Engineer: What is the target?

Analyst: It is the Lsr2 protein of Actinomycetes. The structures are predicted, and the binding changes are a model's assessment of those interfaces, not measurements.

Engineer: These are the sequences.

Target: MAEKVTVELVDDLDGSKAEESVSFGLDGVDYVIDLSADNAAALRDAVASYVGAARRTGGRKQRATRGGGAKAAGERDRNQEIRQWARTQGHQVSERGRIPQELVVKFQEAHAS

Starting minibinder: GVEFEFRRFRITITRDDSDSNLYIAIFRYRDKNGRIRYKPVVTTDREELDRAKRKGKYRSRTVIHNGRTYEFVYIEVDSLDDQ

Predicted structure:
């Protein structure tokens, strides 16, 4: 080997080699931390029981203002999903046109938890 | 050897007596579990670097040190399928 090249990301806790970046939120503030495999596993293990007991809320936002073309396609796919769900619930829903807001709200409430 | 910092990465080159330019592409990707990971690729082949730049949104920096040109590239990709 004529030349050796090492590329390292540094673990934010102990200065060892980091292998990943972990994102988390606490009290409405988002953080990102660079961690070794061992430290990333330790972080995930440390919060596992809290995650398991907690109620998941809105989760990762699908930002309407990001990616316009993909957004438009996703919006049509969501409408189709709402219609299919509504039919399984016994609601009469048209195959085209606007979905009644009542059904959109019911869909969101059924999938919020 | 020489040591560079590029976008939170520490890049160490223990021998720098080659005449070839050195290119280092660092891919940020999500693995199958959705975790953010990084993969470095080292090459002296300019076409390989240019292919890496085309795979995603990238940032780059060029440094000349002791007459040798180094180019570092950070590329964000959705997944890494180089098997």
């Amino acid at each position: 080997m004529a030349e050796k090249v090492t590329v390292e990301l540094v673990d934010d806790l102990d200065g060892s080699k980091a292998e990943e970046s972990v994102s988390f939120g606490l009290d409405g503030v988002d953080y990102v931390i660079d961690l070794s495999a061992d430290n990333a596993a330790a972080l995930r293990d440390a919060v596992a029981s809290y995650v398991g007991a907690a109620r998941r809320t809105g989760g990762r936002k699908q930002r309407a203002t990001r990616g316009g073309g993909a957004k438009a396609a996703g919006e049509r796919d969501r409408n189709q999903e709402i219609r299919q769900w509504a039919r399984t619930q016994g609601h009469q829903v048209s195959e085209r046109g606007r979905i009644p807001q009542e059904l959109v709200v019911k869909f969101q409430e059924a999938h919020a938890s | 050897g020489v040591e560079f910092e590029f976008r939170r990465f520490r890049i160490t080159i223990t021998r720098d007596d080659s005449d070839s330019n050195l290119y280092i592409a660092i891919f940020r990707y999500r693995d199958k579990n959705g975790r953010i990971r990084y993969k470095p690729v080292v090459t002296t082949d300019r076409e390989e670097l240019d292919r890496a730049k085309r795979k995603g949104k990238y940032r780059s920096r060029t440094v000349i040190h002791n007459g040798r040109t180094y180019e570092f590239v950070y590329i964000e990709v959705d997944s890494l399928d180089d098997q």

Where is the site?

Analyst: Mainly along the target's strand from V5 to L9, with E19 to S21, D34 and helical R44 nearby. The binder's second strand pairs with it through backbone hydrogen bonds, while binder side chains cover target V5, V7 and L9.

Engineer: What does R8N do in the binder?

Analyst: It ranks higher and becomes the parent. In its loop, R8 lay against target L9 and formed a salt bridge with D34. N8 hydrogen-bonds to target D12, D34 and the backbone of V10, including a backbone-to-backbone bond. The short amide seems to suit this polar pocket and extend the strand pairing, though binder I36 loses its backbone bond to target S21.

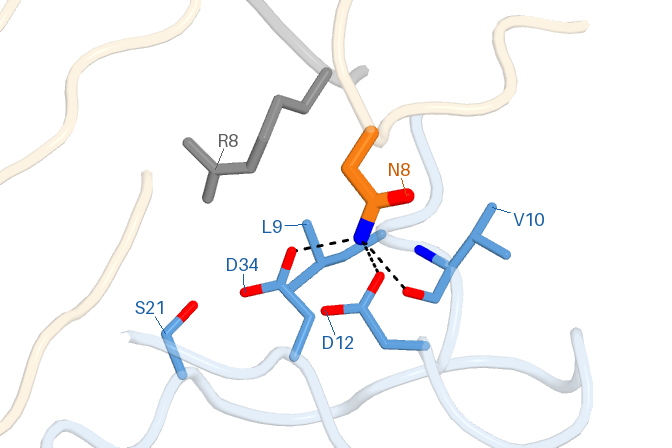
R8N with target L9, V10, D12, S21 and D34, showing the old side chain in gray, the new in orange and the target in blue. Here and below, any dashes link polar atoms that lie close in one sampled model; the text counts only contacts that most of the models share.

Engineer: And R10K+I24T?

Analyst: The pair ranks lower. On the pairing strand, K10 keeps the backbone bond to target E8 but loses arginine's salt bridge with it and the packing on V10. On the third strand, I24 rested on target V5, whereas the smaller, polar threonine only grazes V5 and V7. Either loss could matter.

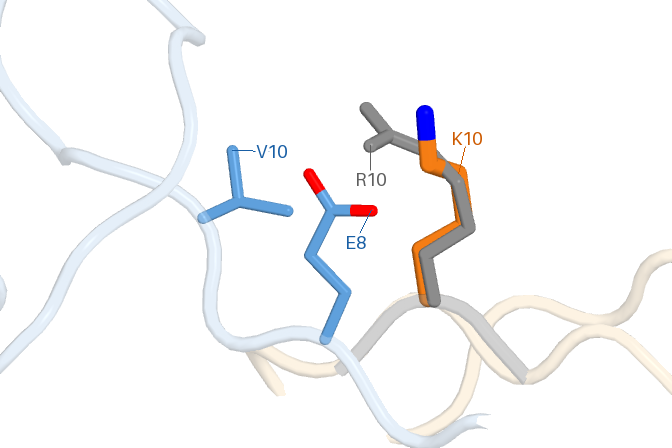
R10K with target E8 and V10, the old binder overlaid on the new pose.

Engineer: What happens with R68Y?

Analyst: The ranking is about unchanged, so the parent stays. R68, on the sixth strand, formed a salt bridge with target E3, and tyrosine finds no lasting partner. That bridge appears dispensable, as does binder I13's contact with E3, which also goes.

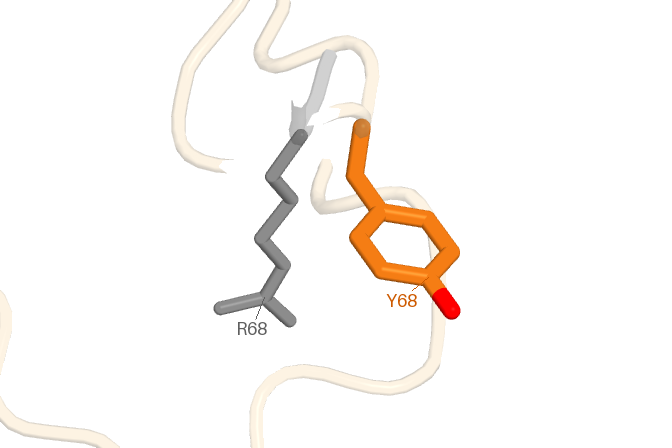
R68Y, with the old binder overlaid on the new pose and no target residue near enough to draw.

Engineer: How does F9L fare?

Analyst: It ranks far lower, and the model cannot place the binder reliably. F9 sits on the pairing strand against target V7 and L9. Leucine is also hydrophobic, so the position may need a flat ring, but there are no dependable new contacts to check.

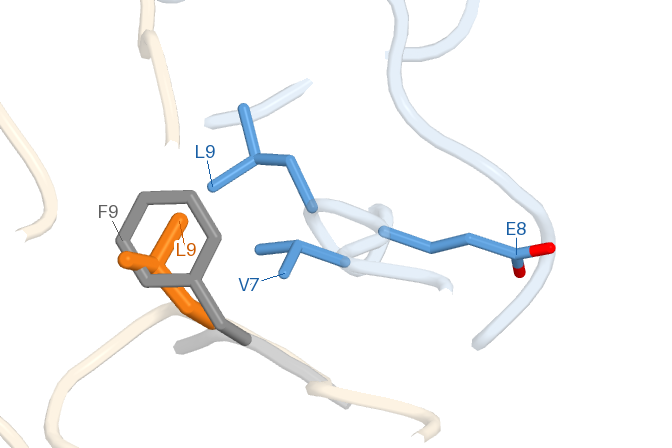
F9L superimposed on the parent's pose, with target V7, E8 and L9.

Engineer: What about I11L+L22A?

Analyst: This ranks far lower, with no trustworthy docking. I11, on the pairing strand, lay against target V7, while L22 on the third strand only brushed E3 and V5. Leucine lacks isoleucine's strand-favoring beta branch, and alanine might weaken the binder's own packing. The trial cannot separate these explanations.

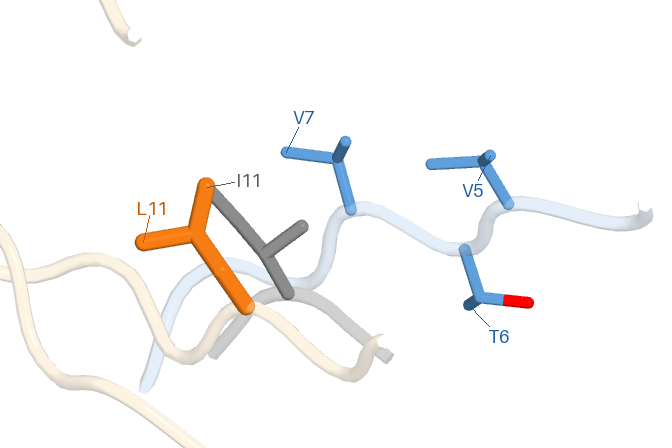
I11L superimposed on the parent's pose, with target V5, T6 and V7.

Engineer: Next, Y38M?

Analyst: It ranks lower. From the fourth strand, Y38 covered target L9. Methionine gives that up and makes only glancing contact with V7, suggesting that a broad, rigid ring covers this patch better than a flexible chain.

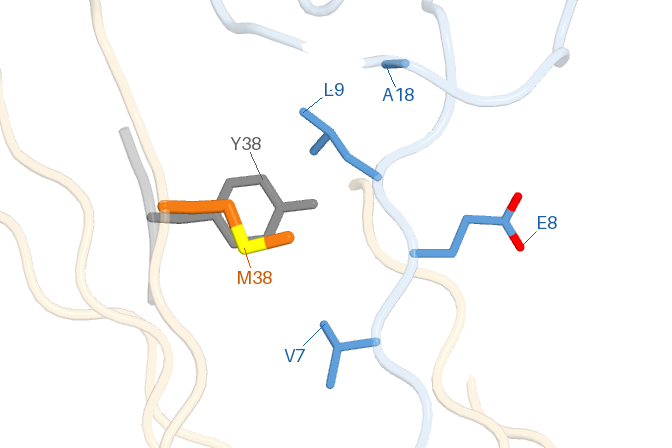
Y38M with target V7, E8, L9 and A18.

Engineer: Where does T12L+P40R land?

Analyst: It ranks far lower. L12 keeps the pairing strand's backbone bond to target T6, and R40 on the fourth strand touches V7, as proline did. But the binder shifts: its I13 and I24 leave target V5, and its Y70 and F72 take over. A long, charged residue beside V7 may force that movement, though T12L could contribute.

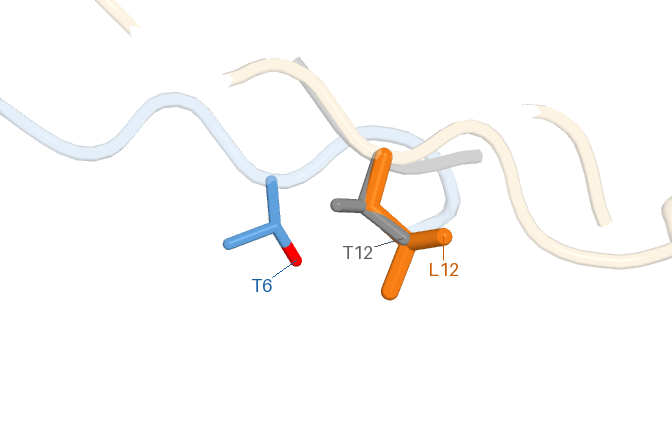
T12L with target T6.

Engineer: And I13Y+R68N?

Analyst: Together they rank lower. On the pairing strand, Y13 keeps isoleucine's contacts with target E3 and V5 and adds a hydrogen bond to E3, but binder I24 comes off V5. N68 drops the E3 salt bridge. Since R68Y tolerates that loss, the bulky ring at 13 is the likelier cause.

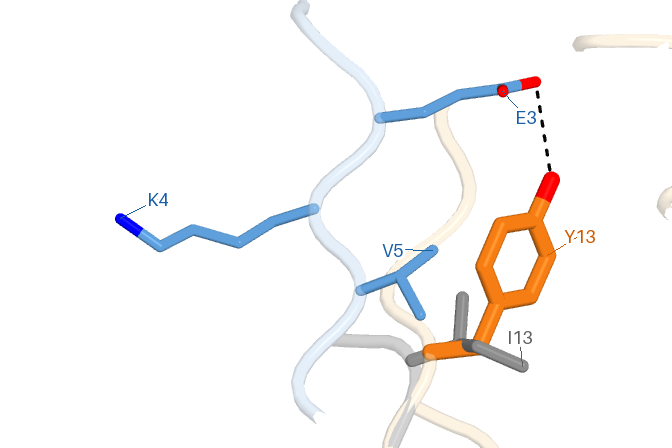
I13Y with target E3, K4 and V5.

Engineer: What comes of R35I+R68K?

Analyst: The variant ranks lower. R35, on the fourth strand, sat near the similarly charged target R44, and isoleucine makes no stable contact. K68 loses the bridge to target E3, but binder R15 forms one instead. Removing a repulsion might be expected to help, so the contacts leave this result unexplained.

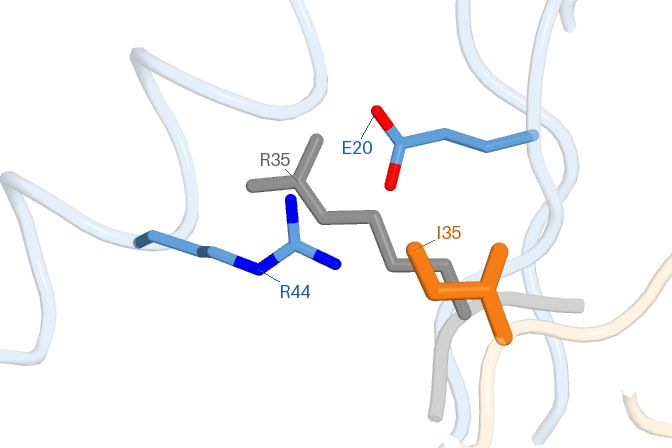
R35I with target E20 and R44.

Engineer: What does T12R change?

Analyst: It ranks about level with the parent, which stays. Arginine keeps the backbone bond to target T6, so this position seems to work through its main chain. That points toward P40R in the earlier pair, although leucine at 12 is untested alone.

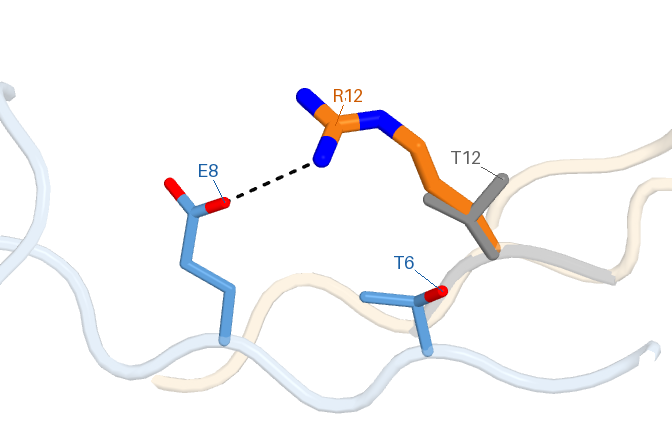
T12R with target T6 and E8, the old binder overlaid on the new pose.

Engineer: And R68H?

Analyst: Its rank is much the same, and it is not kept. Like tyrosine, histidine gives up the salt bridge to target E3 without finding another contact, further suggesting that the bridge contributes little.

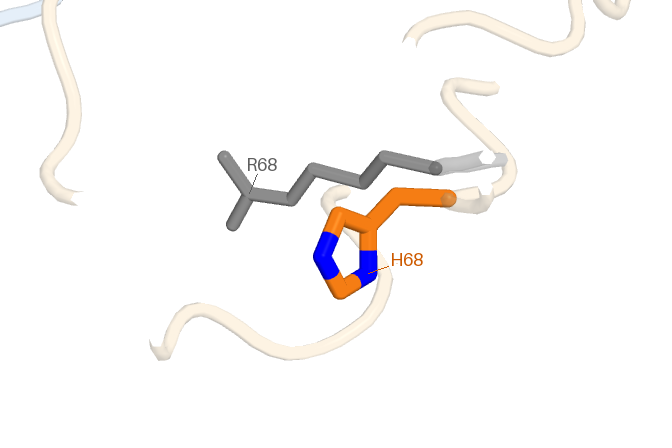
R68H, with the old binder overlaid on the new pose and no target residue within drawing range.

Engineer: How about R10K+R35K?

Analyst: This combination ranks lower, although both charges are preserved. K10 again holds the backbone bond to target E8 while losing the salt bridge and the V10 contact, and K35 no longer stays near target R44. Both R10K variants fall, hinting that arginine's longer reach and flat tip are useful, but each carries another mutation.

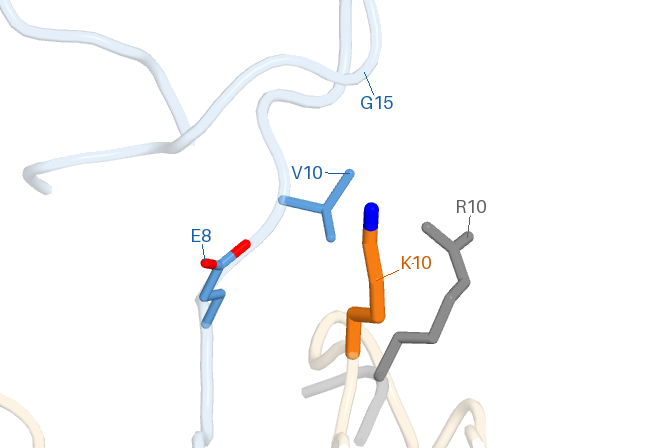
R10K with target E8, V10 and G15.

Engineer: What is the effect of D19S?

Analyst: The ranking holds about steady, and the parent remains. Neither aspartate nor serine in this binder loop makes a persistent contact with the target, so the interface is probably indifferent to the swap.

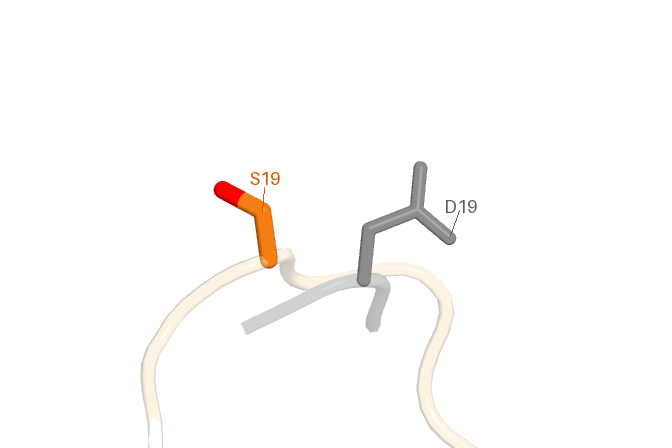
D19S, with no target residue close enough to draw.

Engineer: And L22R+V42Q?

Analyst: They rank lower. Position 22 stays marginal, now skimming target K4 and V5. On the fourth strand, V42 rested against V5, whereas glutamine hydrogen-bonds to its backbone, and binder Y70 and F72 move onto V5. Farther along, binder N8 touches target L9 but loses its bond to D12 and one to V10. Polar residues beside V5 may disturb the fit along the whole strand.

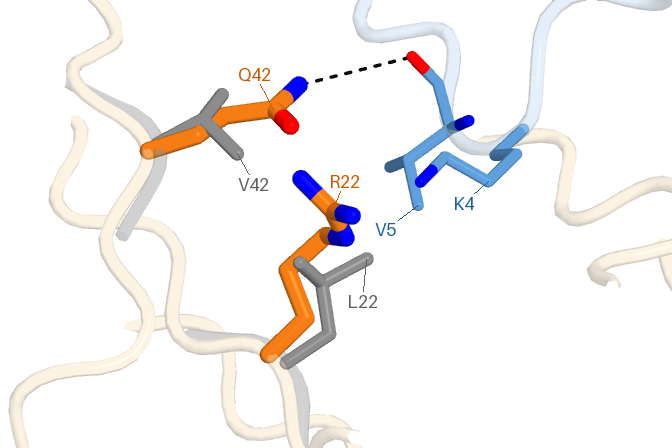
L22R+V42Q with target K4 and V5, the old binder overlaid on the new pose.

Engineer: What does F9R give?

Analyst: A variant that ranks far lower and has no reliable placement. It replaces the ring lying on target V7 and L9 with a flexible, charged chain, probably a poor match for those hydrophobic side chains.

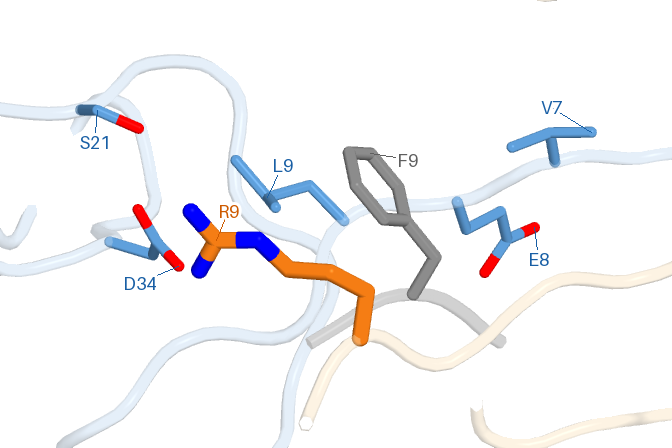
F9R superimposed on the parent's pose, with target V7, E8, L9, S21 and D34.

Engineer: What about F9H+R59E?

Analyst: It ranks far higher and becomes the parent. H9 keeps the packing on target V7 and L9 and adds E8. Binder I24 moves from target V5 to V7, and binder I36 and R37 regain hydrogen bonds to the backbone of target S21 and E19, although binder R10 loses its salt bridge with E8. Histidine retains the aromatic ring that leucine and arginine lack, which may explain why it fits. Position 59, on the fifth strand, has no steady contact before or after, but its charge reversal could act indirectly, so neither mutation gets sole credit.

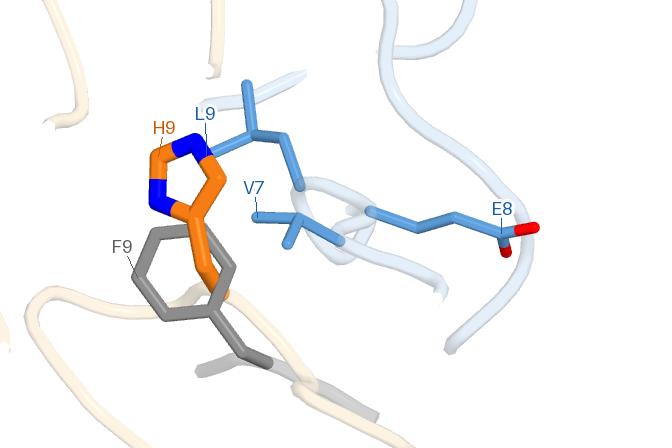
F9H with target V7, E8 and L9.

Engineer: And R35K+Y38R?

Analyst: Against the new parent, it ranks lower. K35 stays near the positive charge of target R44 but loses arginine's packing on it. R38 keeps tyrosine's L9 contact and hydrogen bond to target S21, loses the packing on S21, and adds a salt bridge to D34. The binder shifts, restoring R10's bridge to target E8 while R37 comes off target E20. The added bridges apparently do not make up for the altered fit.

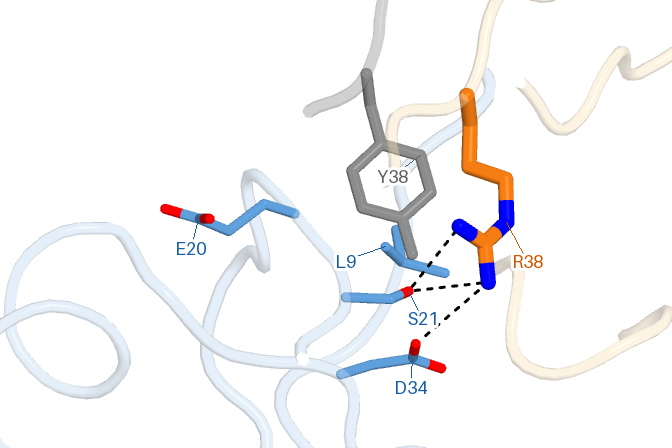
Y38R with target L9, E20, S21 and D34.

Engineer: Which design is best overall?

Analyst: The one carrying R8N+F9H+R59E, which ranks far higher than the start and has a confidently predicted interface.

Its sequence is: GVEFEFRNHRITITRDDSDSNLYIAIFRYRDKNGRIRYKPVVTTDREELDRAKRKGKYESRTVIHNGRTYEFVYIEVDSLDDQ

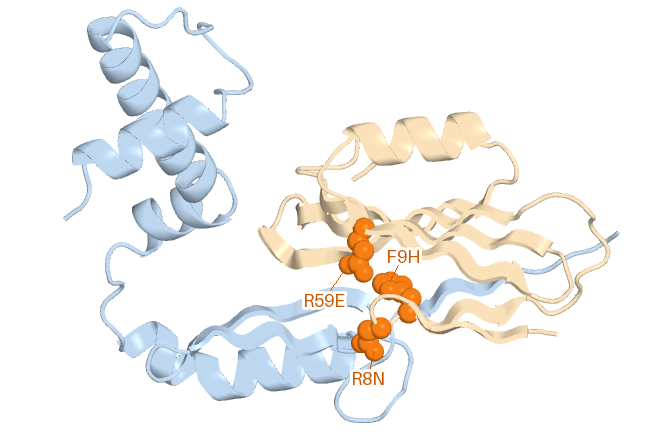
The final complex, with the target in pale blue, the binder in pale orange and side chains that differ from the start as orange spheres.

Engineer: So what does this target want from a binder?

Analyst: The predictions favor a paired strand, with binder positions 8, 10, 12 and 14 bonding to the backbone of target V10, E8, T6 and K4. They favor asparagine at 8 to reach target D12 and D34, and rings over target L9: histidine or phenylalanine at 9, and tyrosine at 38. With less certainty, because these mutations come in pairs, they favor keeping arginine at binder 10 and 35, and compact nonpolar residues at 11, 13, 24, 40 and 42 around target V5 and V7. Binder positions 12, 19 and 68 tolerate some change. The predictions argue against replacing the rings with flexible chains, crowding the target's valines with bulky or polar groups, or trading close packing for extra salt bridges.